# Reading the interface between a minibinder and a HAD family hydrolase

The target is a HAD family hydrolase from Alphaproteobacteria, possibly a single domain of the full protein.

Target sequence: MKPLLICDCDEVLMTFAGPFAEHLDEMHGLELKLESFALAGNIRRKSDGEPVPQSALRGLLGDFFSRGMHRQVPAPGAPEALASLKADFDIVILTNIEDEYRDGRREQLRRHGMTYEVFCNSGPKGPALSRLLADHGRPPAVFVDDLPPHHQSVSEVEPQVHRIHMVADPTLRSLIPAAKAAHARIDDWPSASTYLSRLVAEKTLADGGAVRR

The binder is a helical miniprotein of 94 residues, starting from: MTKEEKLRKLLEQNRRGLEAAKEIIEEGDEDDVRFNLLELKAINEQIYDIDPGARNANEKIDEILDYVEDGDKEGAKELLEEALEEAEEELRRR

This is the structural model for those sequences.
Amino acid sequence: MKPLLICDCDEVLMTFAGPFAEHLDEMHGLELKLESFALAGNIRRKSDGEPVPQSALRGLLGDFFSRGMHRQVPAPGAPEALASLKADFDIVILTNIEDEYRDGRREQLRRHGMTYEVFCNSGPKGPALSRLLADHGRPPAVFVDDLPPHHQSVSEVEPQVHRIHMVADPTLRSLIPAAKAAHARIDDWPSASTYLSRLVAEKTLADGGAVRR
Amino acid sequence: MTKEEKLRKLLEQNRRGLEAAKEIIEEGDEDDVRFNLLELKAINEQIYDIDPGARNANEKIDEILDYVEDGDKEGAKELLEEALEEAEEELRRR
């Protein structure tokens, strides 16, 4: 059974923080000030410096995913790395966007040579990842994501899944420490591709998926 | 950035995140609340890494998570108010 590679999109395969900040500034007169991985409380009005209410965040993200995805470009080396890894992995995208943006995300990725199945999720990714595993016959799996809460969530629900914390944006790397719940921190796709190929060659991924017998 | 400046920024992020959690509990769904609480745990881990003498707030965050998972919004809100008061007091000492 081929192992399953479960990849995040934003800040892993496609740039996010810069494009989102541009969108907020140009379309809404808002400033995104990322000093950590969290968006909560870090968006403010440029006119007076006041933070936007948390209730506005879902709508601002939705607006970005509906008409701002064109601002995003691939993380360096990501399309090539995934294309190479297809020999050893089944690849799926697990992305925290509403279902209504799934087709736009799929098309965005397709335009950049990343034609993989896209699964949408809301909240922590552990439960969604568990369902993906079950639907794929519980193969050995690797999870790649930039947000520490997702690594924590996956570790609680499917602790055997190998977790790689990746912060593809160089400007964020020094601001975001390695997620304690991740097995490795690897911030670029050439390095991650080498690492993943080694895991397969050494057969170090868990005998996941074997629920009985 | 100095160690003290980084610590103060993380303490401010913790306070803002607790304010956001209170807002999300009133208006958002359970998945958003849980994600926000996990974010707070990660921030508190960074605070503790810089200042091991800081109170470990993650025990309280874990309690809040338990109340949210049990559907007890009122218990979760009460503990969030306590956590927020502690966070504000910590900032005033700086």

The site on the target includes a loop from Glu35 to Asn42, a helix bearing Gln54 and Arg58, and a loop from Ser122 to Pro124. It extends over the helix from Pro148 to Glu156 and the loop ending at Lys180.

All structures and effects here come from a model that predicts and scores the interface, not from measurement. Each candidate is made from, and compared with, the working design, the best so far. Its swaps carry forward only if it scores above that design.

## The start of helix 2 and the adjoining loop

What does D31E, a longer acid early in binder helix 2, do?

Result: Predicted binding is about the same. Binder Asp31 rests against target Ser122, while glutamate only grazes Ser122, Gly123 and Pro124. The extra reach appears to add nothing useful.

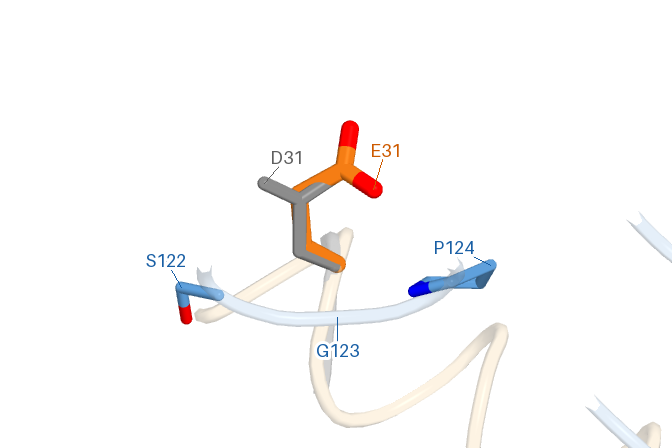
The D31E swap, with the old side chain in gray, the new one in orange, and target Ser122, Gly123 and Pro124 in blue. Each close-up shows one of several predicted models, with close polar atoms joined by dashes; the text goes by what most predictions agree on, which may be fewer bonds.

How does the charge reversal D32K fare next door?

Result: The candidate scores far below the working design. Binder Asp32 forms a salt bridge with target Arg58, whereas lysine finds no lasting partner and may be repelled. Binder Arg16 also loses its hydrogen bond to target Asn42.

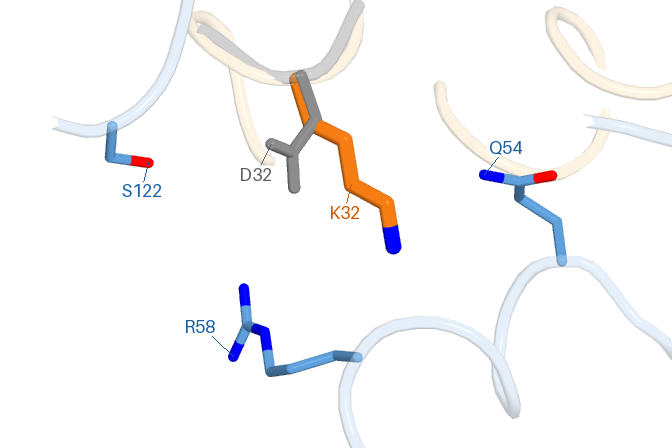
D32K beside target Gln54, Arg58 and Ser122.

What follows when F35I replaces a ring in helix 2 with a branched chain?

Result: Predicted binding is much weaker. Binder Phe35 lies against target Gly123, Pro124, Pro149 and His150, linking a loop to a helix. Isoleucine reaches only Gly123 and Pro124, which suggests that spanning both surfaces matters.

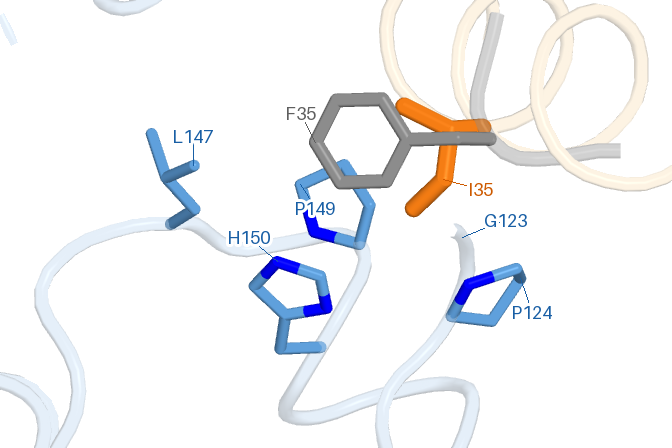
F35I among target Gly123, Pro124, Pro149 and His150.

What about F35K, a flexible, charged chain at the same position?

Result: This swap is predicted to impair binding severely, and the binder can no longer be placed reliably on the target. The largely nonpolar surroundings of the ring probably accommodate a charge poorly.

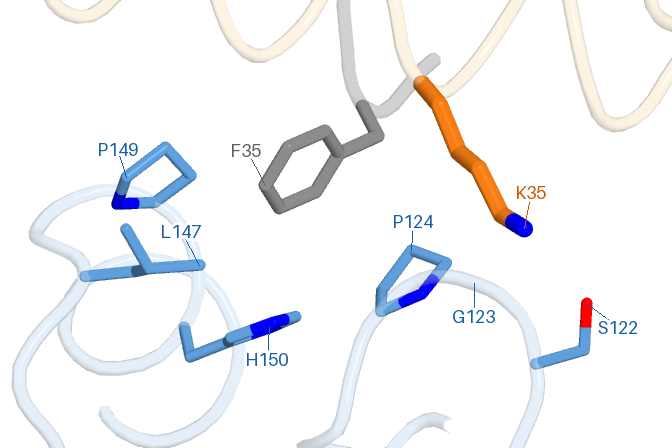
F35K with target Ser122 to Pro124, Leu147, Pro149 and His150.

What is the effect of E27S, in the loop between binder helices 1 and 2?

Result: The candidate scores above the working design and replaces it. Binder Glu27 only brushes target Ser55, and serine makes no lasting contact. Elsewhere, binder Asp29 and Lys41 gain salt bridges to target Arg58 and Glu156, respectively, and binder Gln13 gains a hydrogen bond to the backbone of target Ala40. The benefit therefore seems indirect.

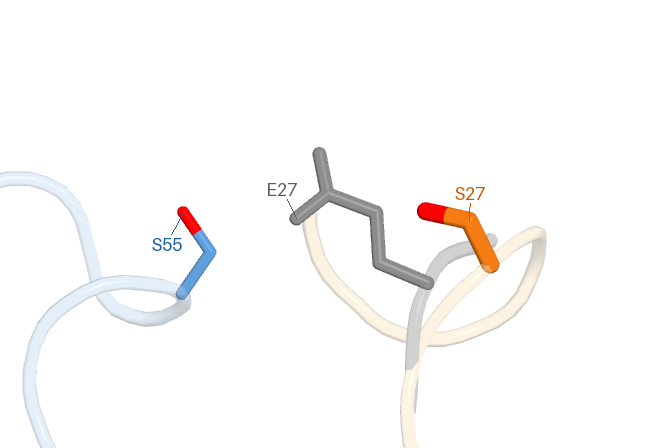
E27S near target Ser55.

## The middle of helix 2 and the early part of helix 1

How do D31A and L38F, one smaller and one larger side chain in helix 2, fare together?

Result: The pair is predicted to improve binding, and both swaps carry forward. Binder Ala31 keeps contact with target Ser122 but lets go of Gly123. Binder Phe38 retains leucine's contacts with target Pro124, Pro149 and Ser153 and adds Gln152 and Glu156. The broader ring is a plausible cause, although this candidate cannot separate the two swaps.

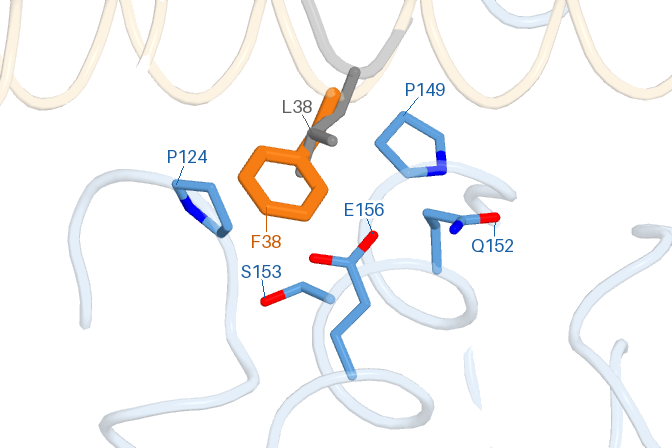
L38F against target Pro124, Pro149, Gln152, Ser153 and Glu156.

What happens when F38R exchanges that ring for arginine?

Result: Predicted binding is far weaker, and no dependable arrangement of the complex emerges. Arginine could in principle pair with target Glu156, but its charged tip is probably a poor substitute for a ring lying against prolines.

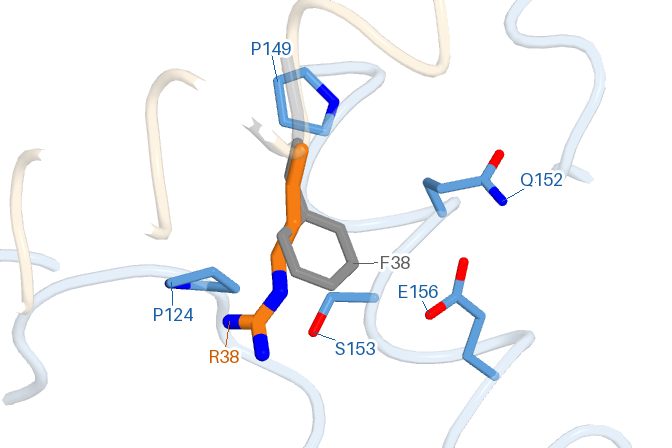
F38R overlaid on the earlier design's pose, with target Pro124, Pro149 and Glu156.

What does K9D, a charge reversal in helix 1, do?

Result: It scores far below the working design. Binder Lys9 has no consistent partner at this stage, while aspartate forms a salt bridge with target Arg44, but with the binder sitting differently. A new salt bridge need not help when the overall arrangement changes with it.

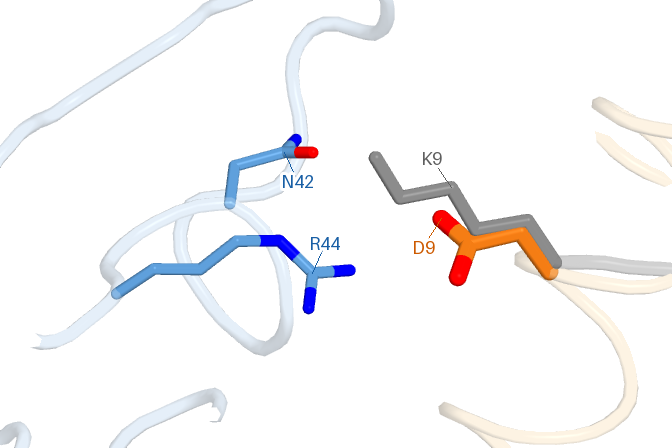
K9D near target Asn42 and Arg44, with the old binder overlaid on the new pose.

How does I43M, an unbranched nonpolar chain in helix 2, fare?

Result: Predicted binding is stronger, and Met43 joins the working design. Isoleucine scarcely reaches target Phe37, whereas methionine settles against it, probably helped by its length and flexibility. Binder Gln13 also gains contact with target Ser36.

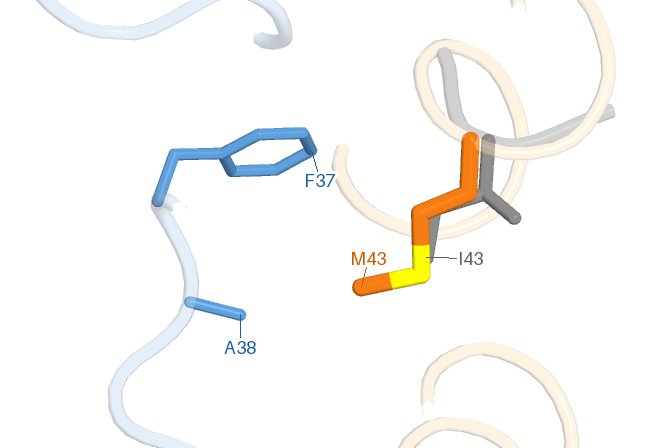
I43M beside target Phe37 and Ala38.

What comes of combining F38M and K41T, a turn apart in helix 2?

Result: Together they are predicted to impair binding greatly. Binder Met38 keeps target Pro124, Gln152 and Ser153 but loses Pro149 and Glu156. Binder Thr41 gives up lysine's contact with target Gln152 and its salt bridge to Glu156. Either swap, or both, could be responsible.

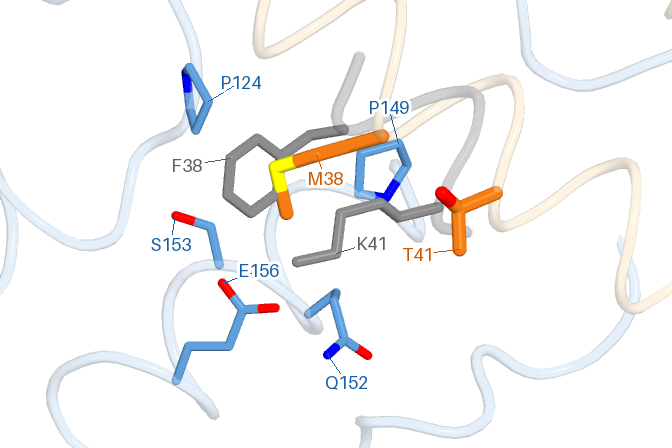
F38M and K41T with target Pro124, Pro149, Gln152, Ser153 and Glu156.

## Along the face of helix 2

What does F35L, trading the aromatic ring for leucine, do?

Result: Predicted binding is essentially unchanged, so Phe35 stays. The ring here touches target Gly123, Pro149 and His150, while leucine touches Gly123, Pro124 and Pro149. Unlike isoleucine in the earlier design, leucine still spans loop and helix, suggesting that nonpolar reach matters more than aromaticity or contact with His150.

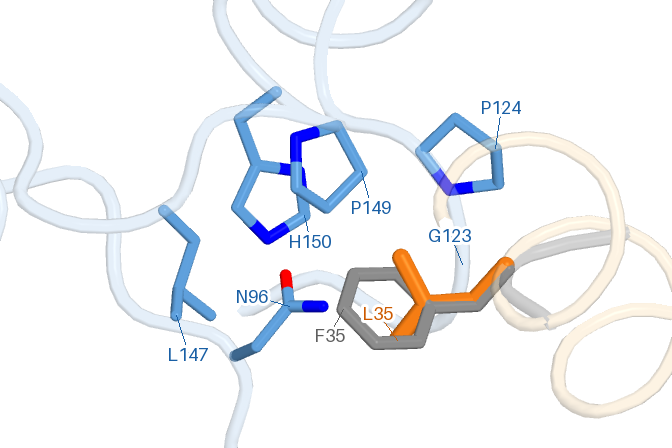
F35L among target Gly123, Pro124, Pro149 and His150.

And F35D, which puts a short acid there?

Result: The candidate scores far below the working design, and its placement on the target is uncertain. As with lysine, the likely problem is the cost of taking a charge out of water into a spot that suits a hydrocarbon.

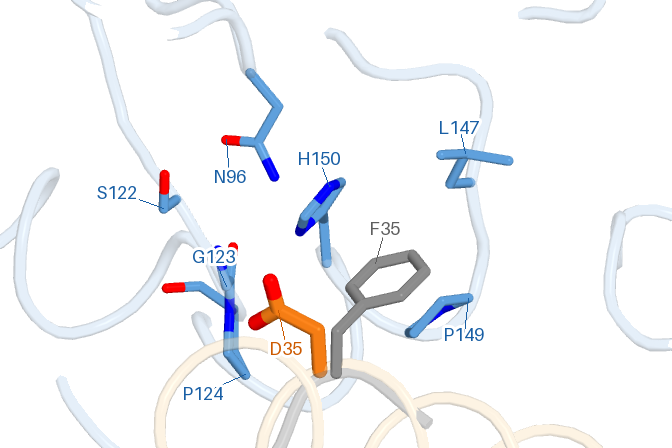
F35D overlaid on the earlier design's pose, with target Gly123, Pro124, Pro149 and His150.

How does E45R, a charge reversal late in helix 2, fare?

Result: Predicted binding is much weaker. Binder Glu45 lies against target Lys180, so arginine brings two positive charges together and probably causes repulsion. Farther away, binder Glu39 loses contact with target Phe37 and Ala38.

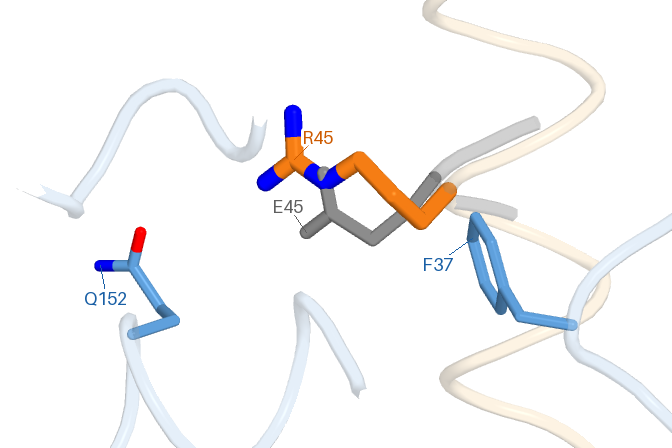
E45R with target Phe37 and Gln152, the old binder overlaid on the new pose.

What follows from F38N, which introduces a small polar amide?

Result: The swap is predicted to impair binding sharply. Binder Asn38 touches only target Gly123, abandoning the ring's whole patch. The binder shifts, and its Glu23 loses hold of target Pro53 and Gln54. A large nonpolar residue at position 38 appears to help anchor the arrangement.

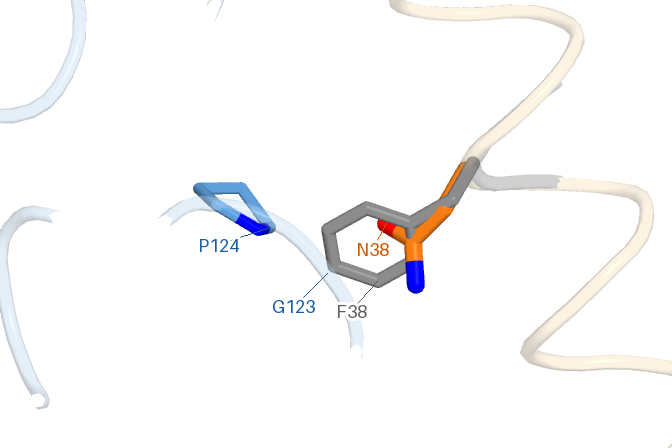
F38N near target Gly123 and Pro124, with the old binder overlaid on the new pose.

What do N36G and E39M do together in the middle of the helix?

Result: The pair scores far below the working design. Binder Gly36 loses asparagine's faint contact with target Gln54, and binder Met39 keeps glutamate's contacts with target Phe37, Ala38 and Pro149. Binder Lys41 slips off target Gln152. These small changes hardly explain the drop. Glycine may destabilize the helix, but neither swap is tested alone.

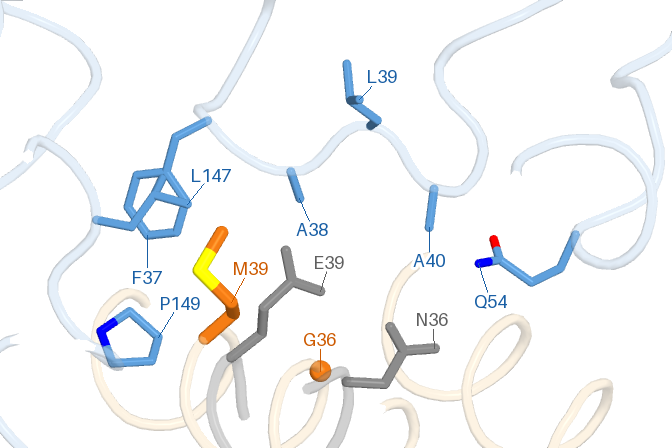
N36G and E39M with target Phe37, Ala38, Gln54 and Pro149.

What about E39W, a bulky aromatic side chain, on its own?

Result: It scores about level with the working design and is not kept. Binder Trp39 retains target Phe37, Ala38 and Pro149 and adds Leu39 and Leu147. There seems to be room for bulk, but the wider contact brings no predicted gain.

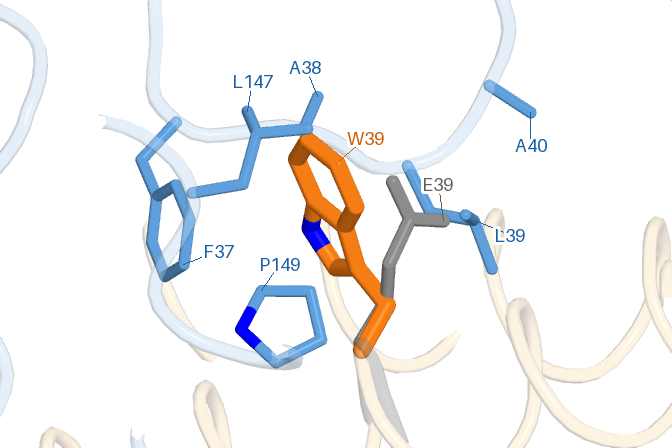
E39W among target Phe37, Ala38, Leu39, Leu147 and Pro149.

## Helix 1 and the turn into helix 2

How does R16Y, replacing a charge in helix 1 with a ring, fare?

Result: Predicted binding is weaker. Binder Arg16 makes a salt bridge with target Glu35 and a hydrogen bond with Asn42, despite lying near the positive Arg44. Tyrosine instead leans on target Ala40 and Gly41, which apparently does not repay the lost polar bonds.

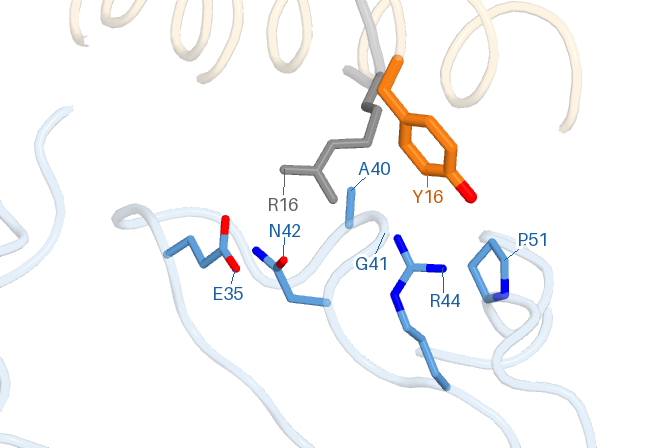
R16Y with target Glu35, Ala40, Gly41, Asn42 and Arg44.

What happens when S27D and A31D add acids to the loop and the start of helix 2?

Result: Predicted binding stays much the same, and neither swap is kept. Binder position 27 remains without a lasting partner. Binder Asp31 adds a hydrogen bond to target Ser122 and contact with Gly123, with no net benefit for the pair.

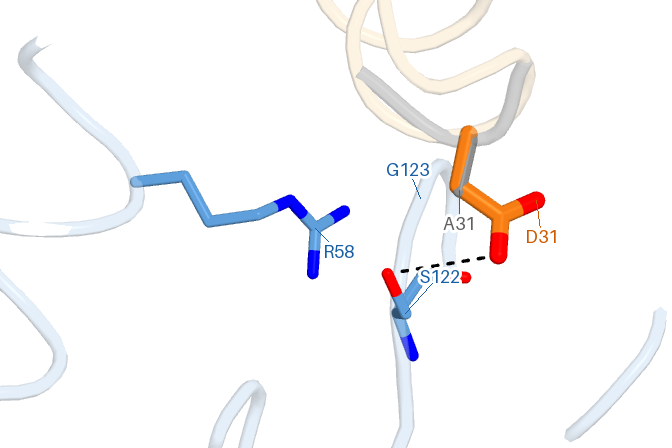
A31D near target Arg58, Ser122 and Gly123.

## The whole interface

The best design carries E27S, D31A, L38F and I43M, and its predicted binding is far stronger than that of the starting design.

Final sequence: MTKEEKLRKLLEQNRRGLEAAKEIIESGDEADVRFNLFELKAMNEQIYDIDPGARNANEKIDEILDYVEDGDKEGAKELLEEALEEAEEELRRR

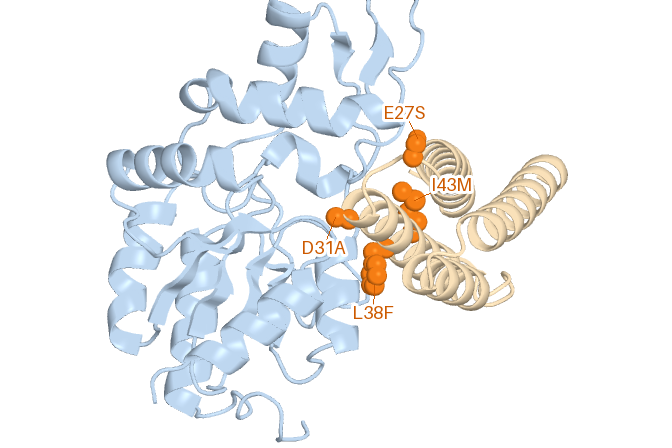
The final complex, with the target in pale blue, the binder in pale orange, and side chains that differ from the start as orange spheres.

The predictions favor a nonpolar center on binder helix 2. Position 35 suits phenylalanine or leucine, reaching from target Gly123 to Pro149. Position 38 does best with phenylalanine among the residues tried, although its gain comes paired with D31A. Position 43 prefers methionine to isoleucine against target Phe37.

Around that center, they favor complementary charges: binder Asp32 with target Arg58, binder Glu45 near target Lys180, and binder Arg16 with target Glu35. Binder Asp29, Lys41 and Asp49 also form modelled salt bridges, but none is tested alone. Serine is preferred to glutamate at binder position 27, while positions 31 and 39 tolerate some variety.

The predictions argue against a charge or isoleucine at binder position 35, arginine or asparagine at 38, tyrosine at 16, and charge reversals at 9, 32 or 45. They also disfavor F38M with K41T, and N36G with E39M.